# Mutating a minibinder against translation initiation factor 1A

The target is translation initiation factor 1A: MSRGHQTQEVRRVRTPRRGEIPGVVEQIMGHGKLKVRCADGHIRLGRIPGKMKKRIWIREGDVVLVKPWEFQSEEKADIVWRYTRTESNWLERKGYLKL

The starting binder is: GEEEEEDEEYLDDLNLEELFELFDYLIKHMPGDFSRRDLRNIRRFRRILERMRRNDESELSDDEFDEFMRVIRRLFRRRAFRRGLRAWRRWVEQ

Folding the sequences together gives this model.
Amino acid sequence: MSRGHQTQEVRRVRTPRRGEIPGVVEQIMGHGKLKVRCADGHIRLGRIPGKMKKRIWIREGDVVLVKPWEFQSEEKADIVWRYTRTESNWLERKGYLKL
Amino acid sequence: GEEEEEDEEYLDDLNLEELFELFDYLIKHMPGDFSRRDLRNIRRFRRILERMRRNDESELSDDEFDEFMRVIRRLFRRRAFRRGLRAWRRWVEQ
């Protein structure tokens, strides 16, 4: 519901899209790589895209979205999103994460 | 040259945690090798990265990111920064 003449933007928490899997960062490997324990039970080596490496600090325990590669899909993925702690807590309370 | 290209590729591959550790190393071990301006920038961005490390999960704003990249590019042009990068790399890799 919008207020008067002022539109207040509601922060939206990104939900997983087709092909994306949530996971918890288990280990920071360096050089843009993460070990991610994914919701489907697989542990994957996640690649951080170049721009994200210089803009977002990803830590052990962060909840991320990964997109598994077509090749070695159970072992490798790209990182496509990193949730803040507030966002991941909200998703967990709402039952959108099965970690 | 080829050495500078390798140094640039290595720097481009560093994440924010590694950059924090690099800037911390430079401040502690080579402060006299930098101009007043460059050292001020290194210290400033170390503080920004430290706040992010301390459980501040927000990303850099557009303005912060743009300025950070400009500062990194300027620092990379300095011989002292490239020497520091190589020294830090050796220290980390042993």
């Amino acid at each position: 519901m919008s207020r008067g003449h002022q539109t207040q933007e509601v922060r939206r928490v990104r939900t997983p899209r087709r092909g994306e899997i949530p996971g918890v960062v288990e280990q920071i490997m360096g050089h843009g790589k993460l070990k991610v324990r994914c919701a489907d039970g697989h542990i994957r080596l996640g690649r951080i895209p170049g721009k994200m490496k210089k803009r977002i600090w990803i830590r052990e325990g962060d909840v991320v979205l990964v997109k598994p590669w077509e090749f070695q899909s159970e072992e490798k993925a790209d990182i496509v999103w990193r949730y803040t702690r507030t966002e991941s807590n909200w998703l967990e309370r709402k039952g959108y994460l099965k970690l | 040259g080829e050495e500078e290209e390798e140094d640039e590729e290595y720097l481009d591959d560093l994440n924010l945690e590694e950059l924090f550790e690099l800037f911390d190393y430079l401040i502690k071990h080579m402060p006299g090798d930098f101009s007043r301006r460059d050292l001020r920038n290194i210290r400033r961005f170390r503080r920004i990265l430290e706040r992010m490390r301390r459980n501040d999960e927000s990303e850099l704003s557009d303005d912060e990111f743009d300025e950070f990249m400009r500062v990194i590019r300027r620092l990379f042009r300095r011989r002292a920064f490239r020497r520091g990068l190589r020294a830090w790399r050796r220290w980390v890799e042993q």

Every structure and outcome here is a prediction, and none rests on a binding measurement.

1. Does E18F/F65M increase, decrease or preserve the starting binder's predicted binding? It decreases it sharply. Binder E18 originally grazes target G30 and H31, while binder F65 rests against target K54 and R55. The variant cannot be placed reliably on the target, and neither mutation can be blamed alone. The starting binder remains the working design.

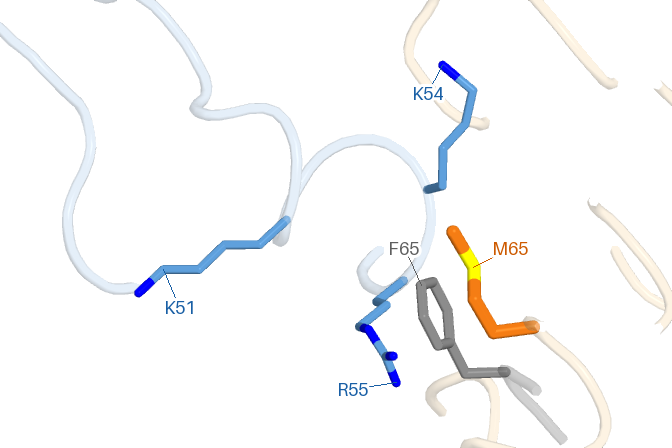
F65M near target K51, K54 and R55, with the old side chain gray, the new one orange and target residues blue. These views use one predicted model apiece and draw its polar contacts as dashes; the text counts only contacts that most of the models share.

2. Would I regret ordering E17P, binding-wise? No, predicted binding improves. Both glutamate and proline lie against target W57, but the binder's loop gains contacts: D56 with target R85, and S58 with target W57 and R59. Proline may help by stiffening the start of helix 2. E17P enters the working design.

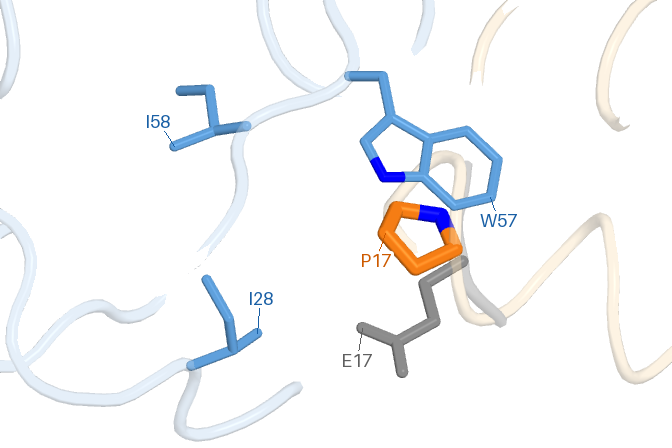
E17P beside target I28, W57 and I58.

3. What does E18D do to affinity for the target? It leaves predicted affinity about the same. Either acid at this helix 2 position hydrogen-bonds to the backbone of target H31, so the shorter side chain seems to do the same job. The working design keeps E18.

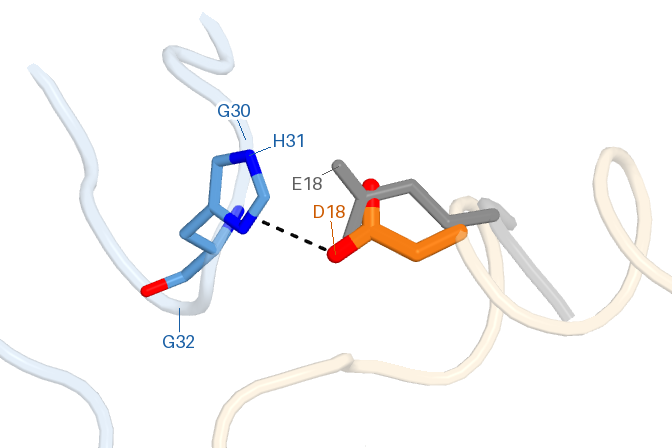
E18D beside target G30, H31 and G32.

4. Is it true, as my colleague thinks, that P17I/L49Y binds more poorly than the working design? Yes, it is predicted to bind far more poorly. Binder P17 leans on target W57, which binder L49 in helix 3 only brushes. With both replaced, no dependable complex emerges. Lost rigidity or crowding around the tryptophan could be responsible, and both mutations are dropped.

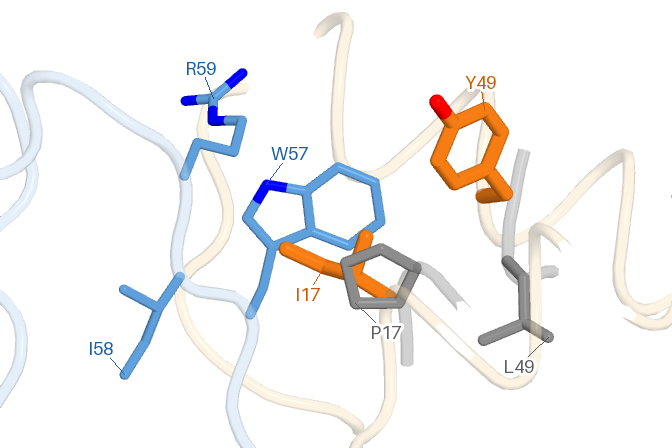
P17I/L49Y around target W57, I58 and R59.

5. Is predicted binding increased, decreased or unchanged by M52W? It is greatly decreased. Binder M52, in helix 3, touches target W57 and hydrogen-bonds through its backbone to target R59. The variant has no trustworthy bound arrangement, perhaps because a rigid indole cannot fit where flexible methionine does. M52 stays.

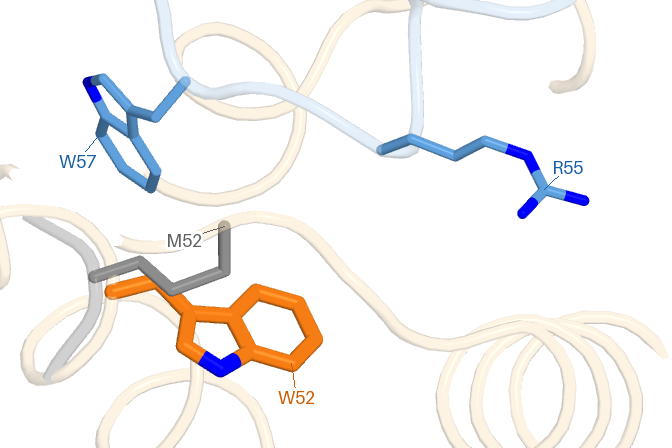
M52W near target R55 and W57.

6. Is L16M an order I would regret? Not really; predicted binding is essentially unchanged. Binder L16, at the start of helix 2, nestles against target K54, R55, I56 and W57 and shares a backbone hydrogen bond with target K53. Methionine lacks that bond and the I56 contact but covers much the same stretch, suggesting that another hydrophobic side chain can serve. The working design retains L16.

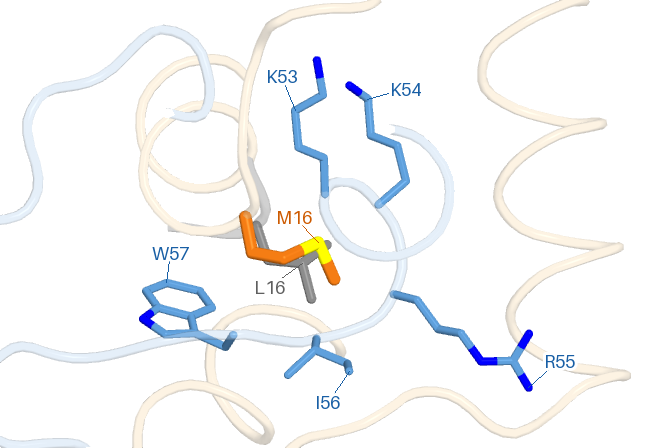
L16M along target residues K53 to W57.

7. How does L16E affect affinity? It lowers predicted affinity steeply. Glutamate still touches target K54, I56 and W57 and bonds to the K54 backbone, but it loses leucine's contact with target R55 and backbone bond to target K53. Burying a charge where leucine and methionine both fit is probably costly. The mutation is discarded.

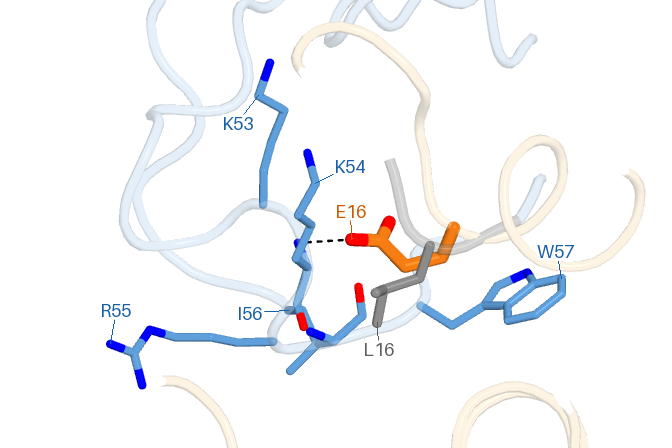
L16E along target residues K53 to W57.

8. My colleague expects D12V to bind more poorly than the working design; do the predictions agree? Yes, by a wide margin. This helix 1 position keeps its backbone hydrogen bond to target K54, so its direct contact does not explain the result. Farther away, binder S58 loses its links to target W57 and R59. D12 is kept.

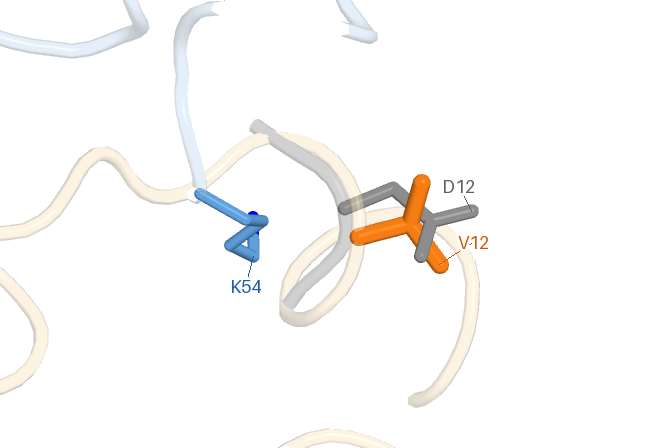
D12V next to target K54.

9. Would you classify binding after D12Y as increased, decreased or unchanged? It is predicted to be much decreased. The model no longer settles on a complex, so the fate of the backbone bond to target K54 is unknown. Since valine also fares badly, aspartate may matter for its charge near the target's lysines or for local backbone shape. The working design is unchanged.

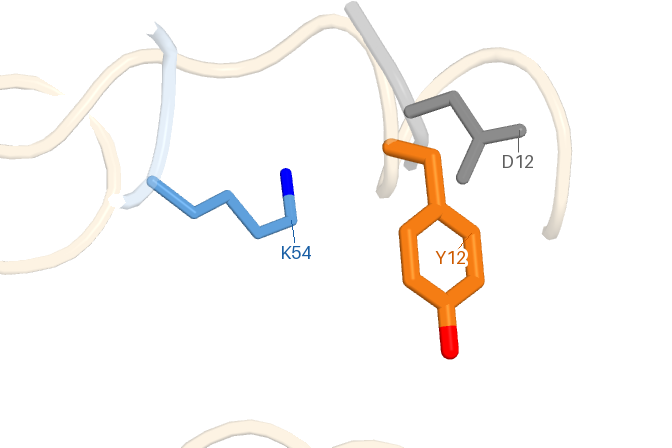
D12Y next to target K54.

10. As far as binding goes, would I regret ordering L11Y/D62W? Probably; predicted binding gets worse. In helix 1, tyrosine only skims target K54, losing the backbone hydrogen bond that binder L11 makes. In helix 4, tryptophan lies against target R55 but cannot reproduce the salt bridge from binder D62. Either loss could matter, and neither mutation is kept.

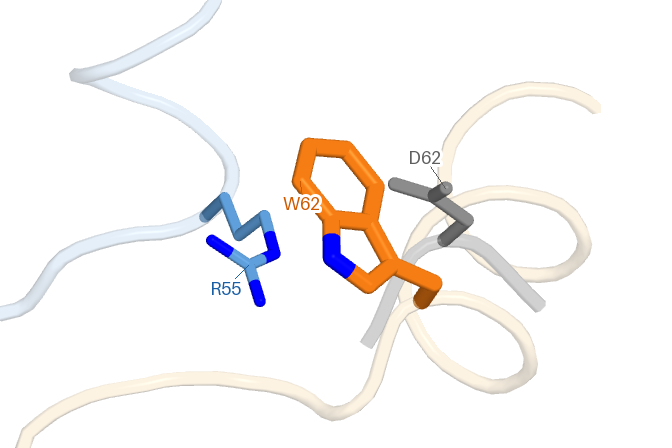
D62W beside target R55.

11. Can you tell me what P17G does to affinity? It lowers the computed affinity. Glycine hardly reaches target W57, and binder M52 and R53 lose their backbone bonds to target R59. Proline plausibly supplies both a small packing surface and a rigidity that glycine lacks. P17 remains.

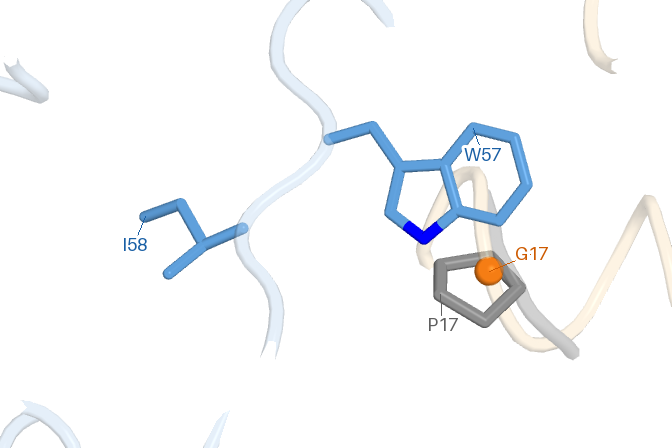
P17G near target W57 and I58.

12. Is my colleague correct that E18F alone binds more poorly than the working design? No, it is predicted to bind more strongly. Glutamate's hydrogen bond to the backbone of target H31 gives way to packing against target I28, M29 and G30, a largely nonpolar patch that seems to suit the ring. E18F joins the working design. This casts suspicion on F65M in variant 1, although that variant also lacks binder P17.

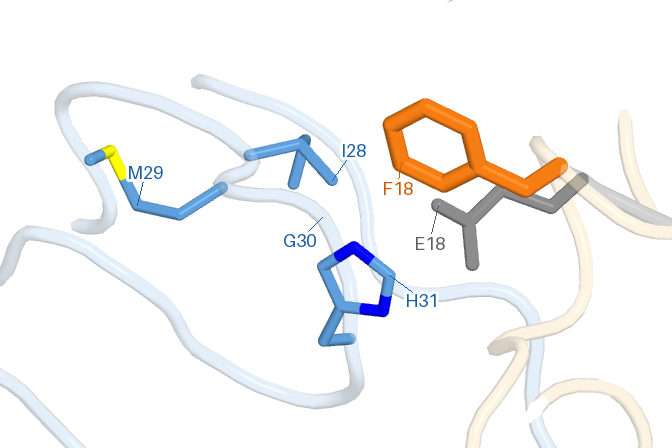
E18F beside target I28, M29, G30 and H31.

13. Does binding rise, fall or hold steady with L11D/F65W? It is predicted to fall a long way. Binder L11 offers a backbone bond to target K54, and binder F65, in helix 4, lies against target K54 and R55. The variant yields no credible complex, leaving no new contacts to show which mutation does the damage. Both are set aside.

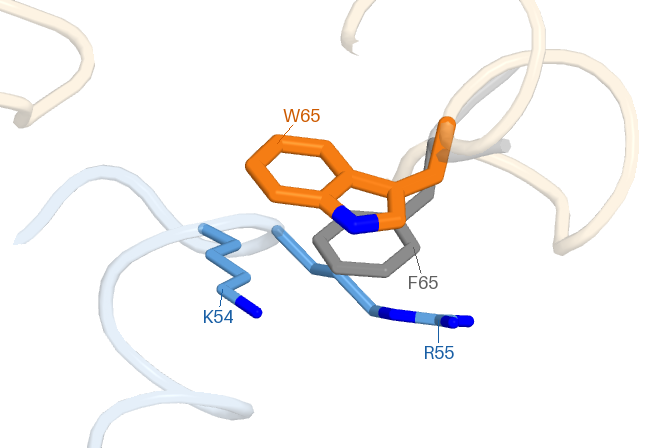
F65W near target K54 and R55.

14. Would I be sorry to have ordered N15I? No, modelled binding improves. In the binder loop before helix 2, asparagine touches target G32, whereas isoleucine rests on target K53, probably favoring the lysine's hydrocarbon stem. Neighboring binder L16 gains a backbone bond with that lysine, although binder F18 loses contact with target M29 and G30. N15I is carried forward.

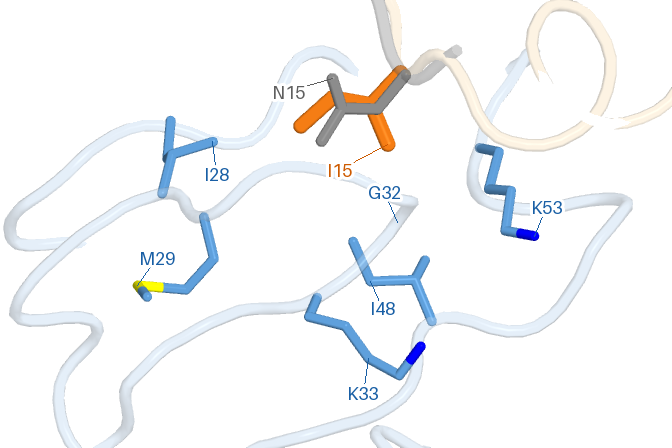
N15I among target I28, G32, I48 and K53.

15. What happens to affinity with F65D/I72M? Predicted affinity drops heavily. Aspartate forms a salt bridge with target R55 but gives up phenylalanine's contacts with target K51 and K54. Farther along helix 4, methionine loses isoleucine's faint contact with target K54. A charge pair may be a poor substitute for the ring's broad packing, though the two mutations are not separated here. Neither is adopted.

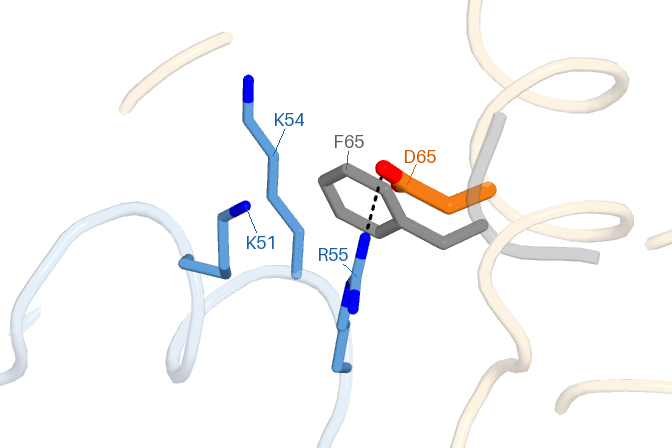
F65D near target K51, K54 and R55.

16. My colleague thinks Y10W binds more poorly than the working design; is that so? Yes, according to the prediction. Binder Y10, in helix 1, has no consistent target contact in the working design, and tryptophan only grazes target H31. These contacts do not account for the decline. Y10 stays.

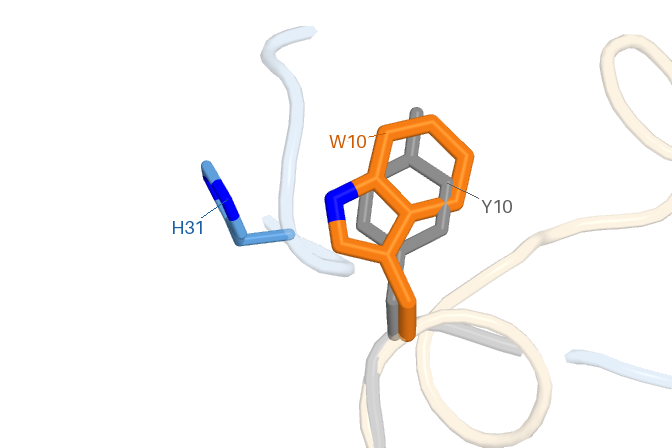
Y10W near target H31.

17. Is binding increased, decreased or unchanged by L49Y alone? It is strongly decreased in the model. Tyrosine presses on target W57, which leucine only brushes, and hydrogen-bonds to the backbone of target K54. However, binder L16 loses its bond to target K53 and its contact with target R55, and binder M52 loses its bond to target R59. The larger ring appears to displace more valuable interactions, so L49 is retained.

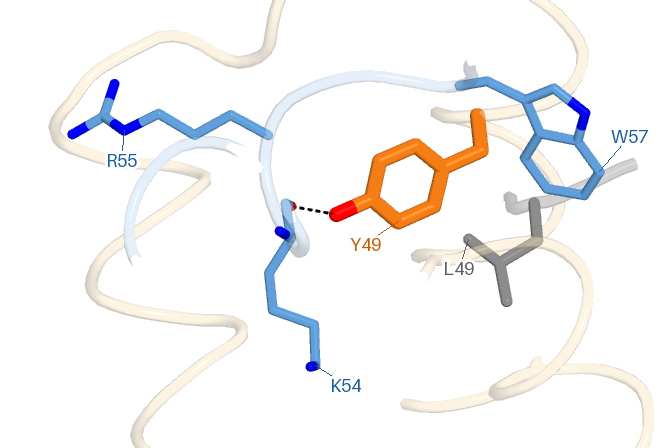
L49Y near target K54, R55 and W57.

18. Is P17M/D62E something I would regret ordering? Probably; binding is expected to be far worse. Binder P17 sits against target W57 and binder D62 pairs with target R55, but the variant finds no reliable placement. Losing proline's rigidity is a plausible cause, as with glycine, yet the longer acid could also contribute. Both mutations are left behind.

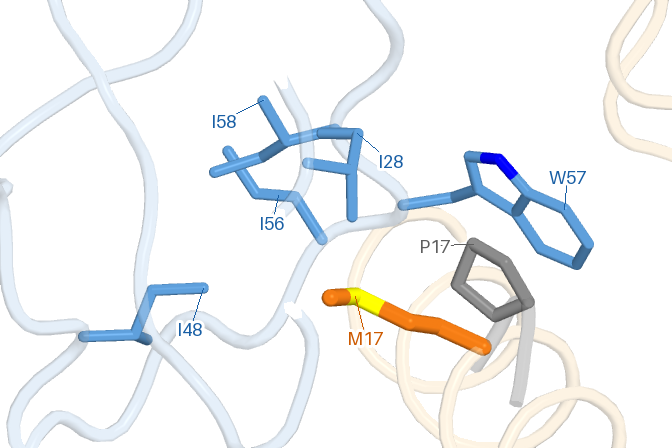
P17M among target I28, I48, I56, W57 and I58.

19. What does F18E/S58D do to affinity for the target? It raises predicted affinity. Binder position 18 returns to glutamate, trading packing on target I28 for glancing contact with target I28 and G30. In the loop between helices 3 and 4, serine scarcely reaches target R82, whereas aspartate forms a salt bridge with it and a backbone hydrogen bond with target W57. These bonds offer a plausible explanation, but the gain can only be assigned to the pair. Both mutations enter the working design.

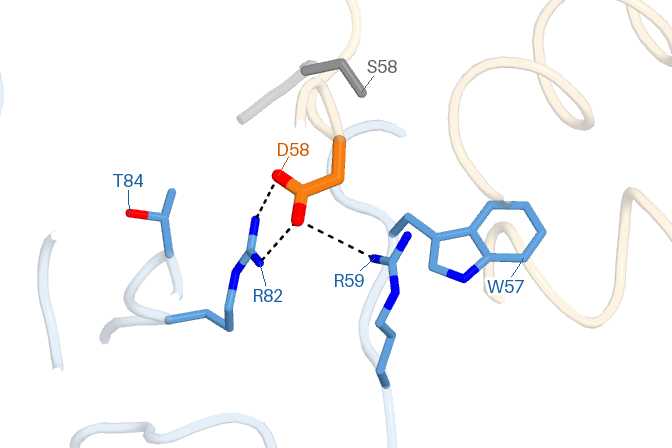
S58D near target W57, R59, R82 and T84.

The best design overall is variant 19, which differs from the start by N15I/E17P/S58D and is predicted to bind far better, with a confidently modelled interface.

Its sequence is: GEEEEEDEEYLDDLILPELFELFDYLIKHMPGDFSRRDLRNIRRFRRILERMRRNDEDELSDDEFDEFMRVIRRLFRRRAFRRGLRAWRRWVEQ

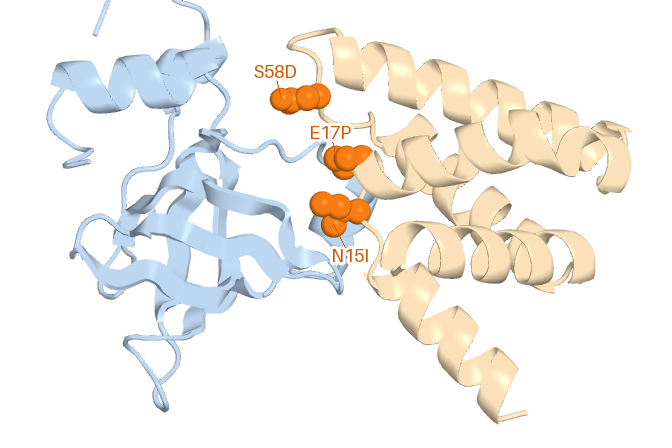
The final complex, with the target pale blue, the binder pale orange and the side chains of N15I/E17P/S58D as orange spheres.

The predictions favor a binder that grips the target's K53 to W57 stretch with closely fitted, mostly nonpolar side chains. Binder L16, P17, F20, L49, M52 and R53 surround target W57, while binder L19, F65 and M69 lie against target K54. On the binder, position 16 accepts leucine or methionine, position 17 does best with proline, and position 15 benefits from isoleucine, which reaches target I28, I48 and K53 in the final complex. Binder position 18 is more permissive, accommodating an acid or phenylalanine.

Around this core, the predictions favor acids facing the target's basic residues: binder D13 with target K53, binder D58 with target R82, and binder E59 and D62 with target R55. Backbone hydrogen bonds from binder positions 11, 12, 14, 16, 52, 53, 58 and 60 complete the interface, so local shape probably matters too. The modelled outcomes argue against a charge at binder position 16, glycine at 17, bulky aromatics at 49 or 52, tryptophan at 10, and replacing D12. They also counsel caution at binder L11, D62 and F65, although the evidence there comes only from paired mutations.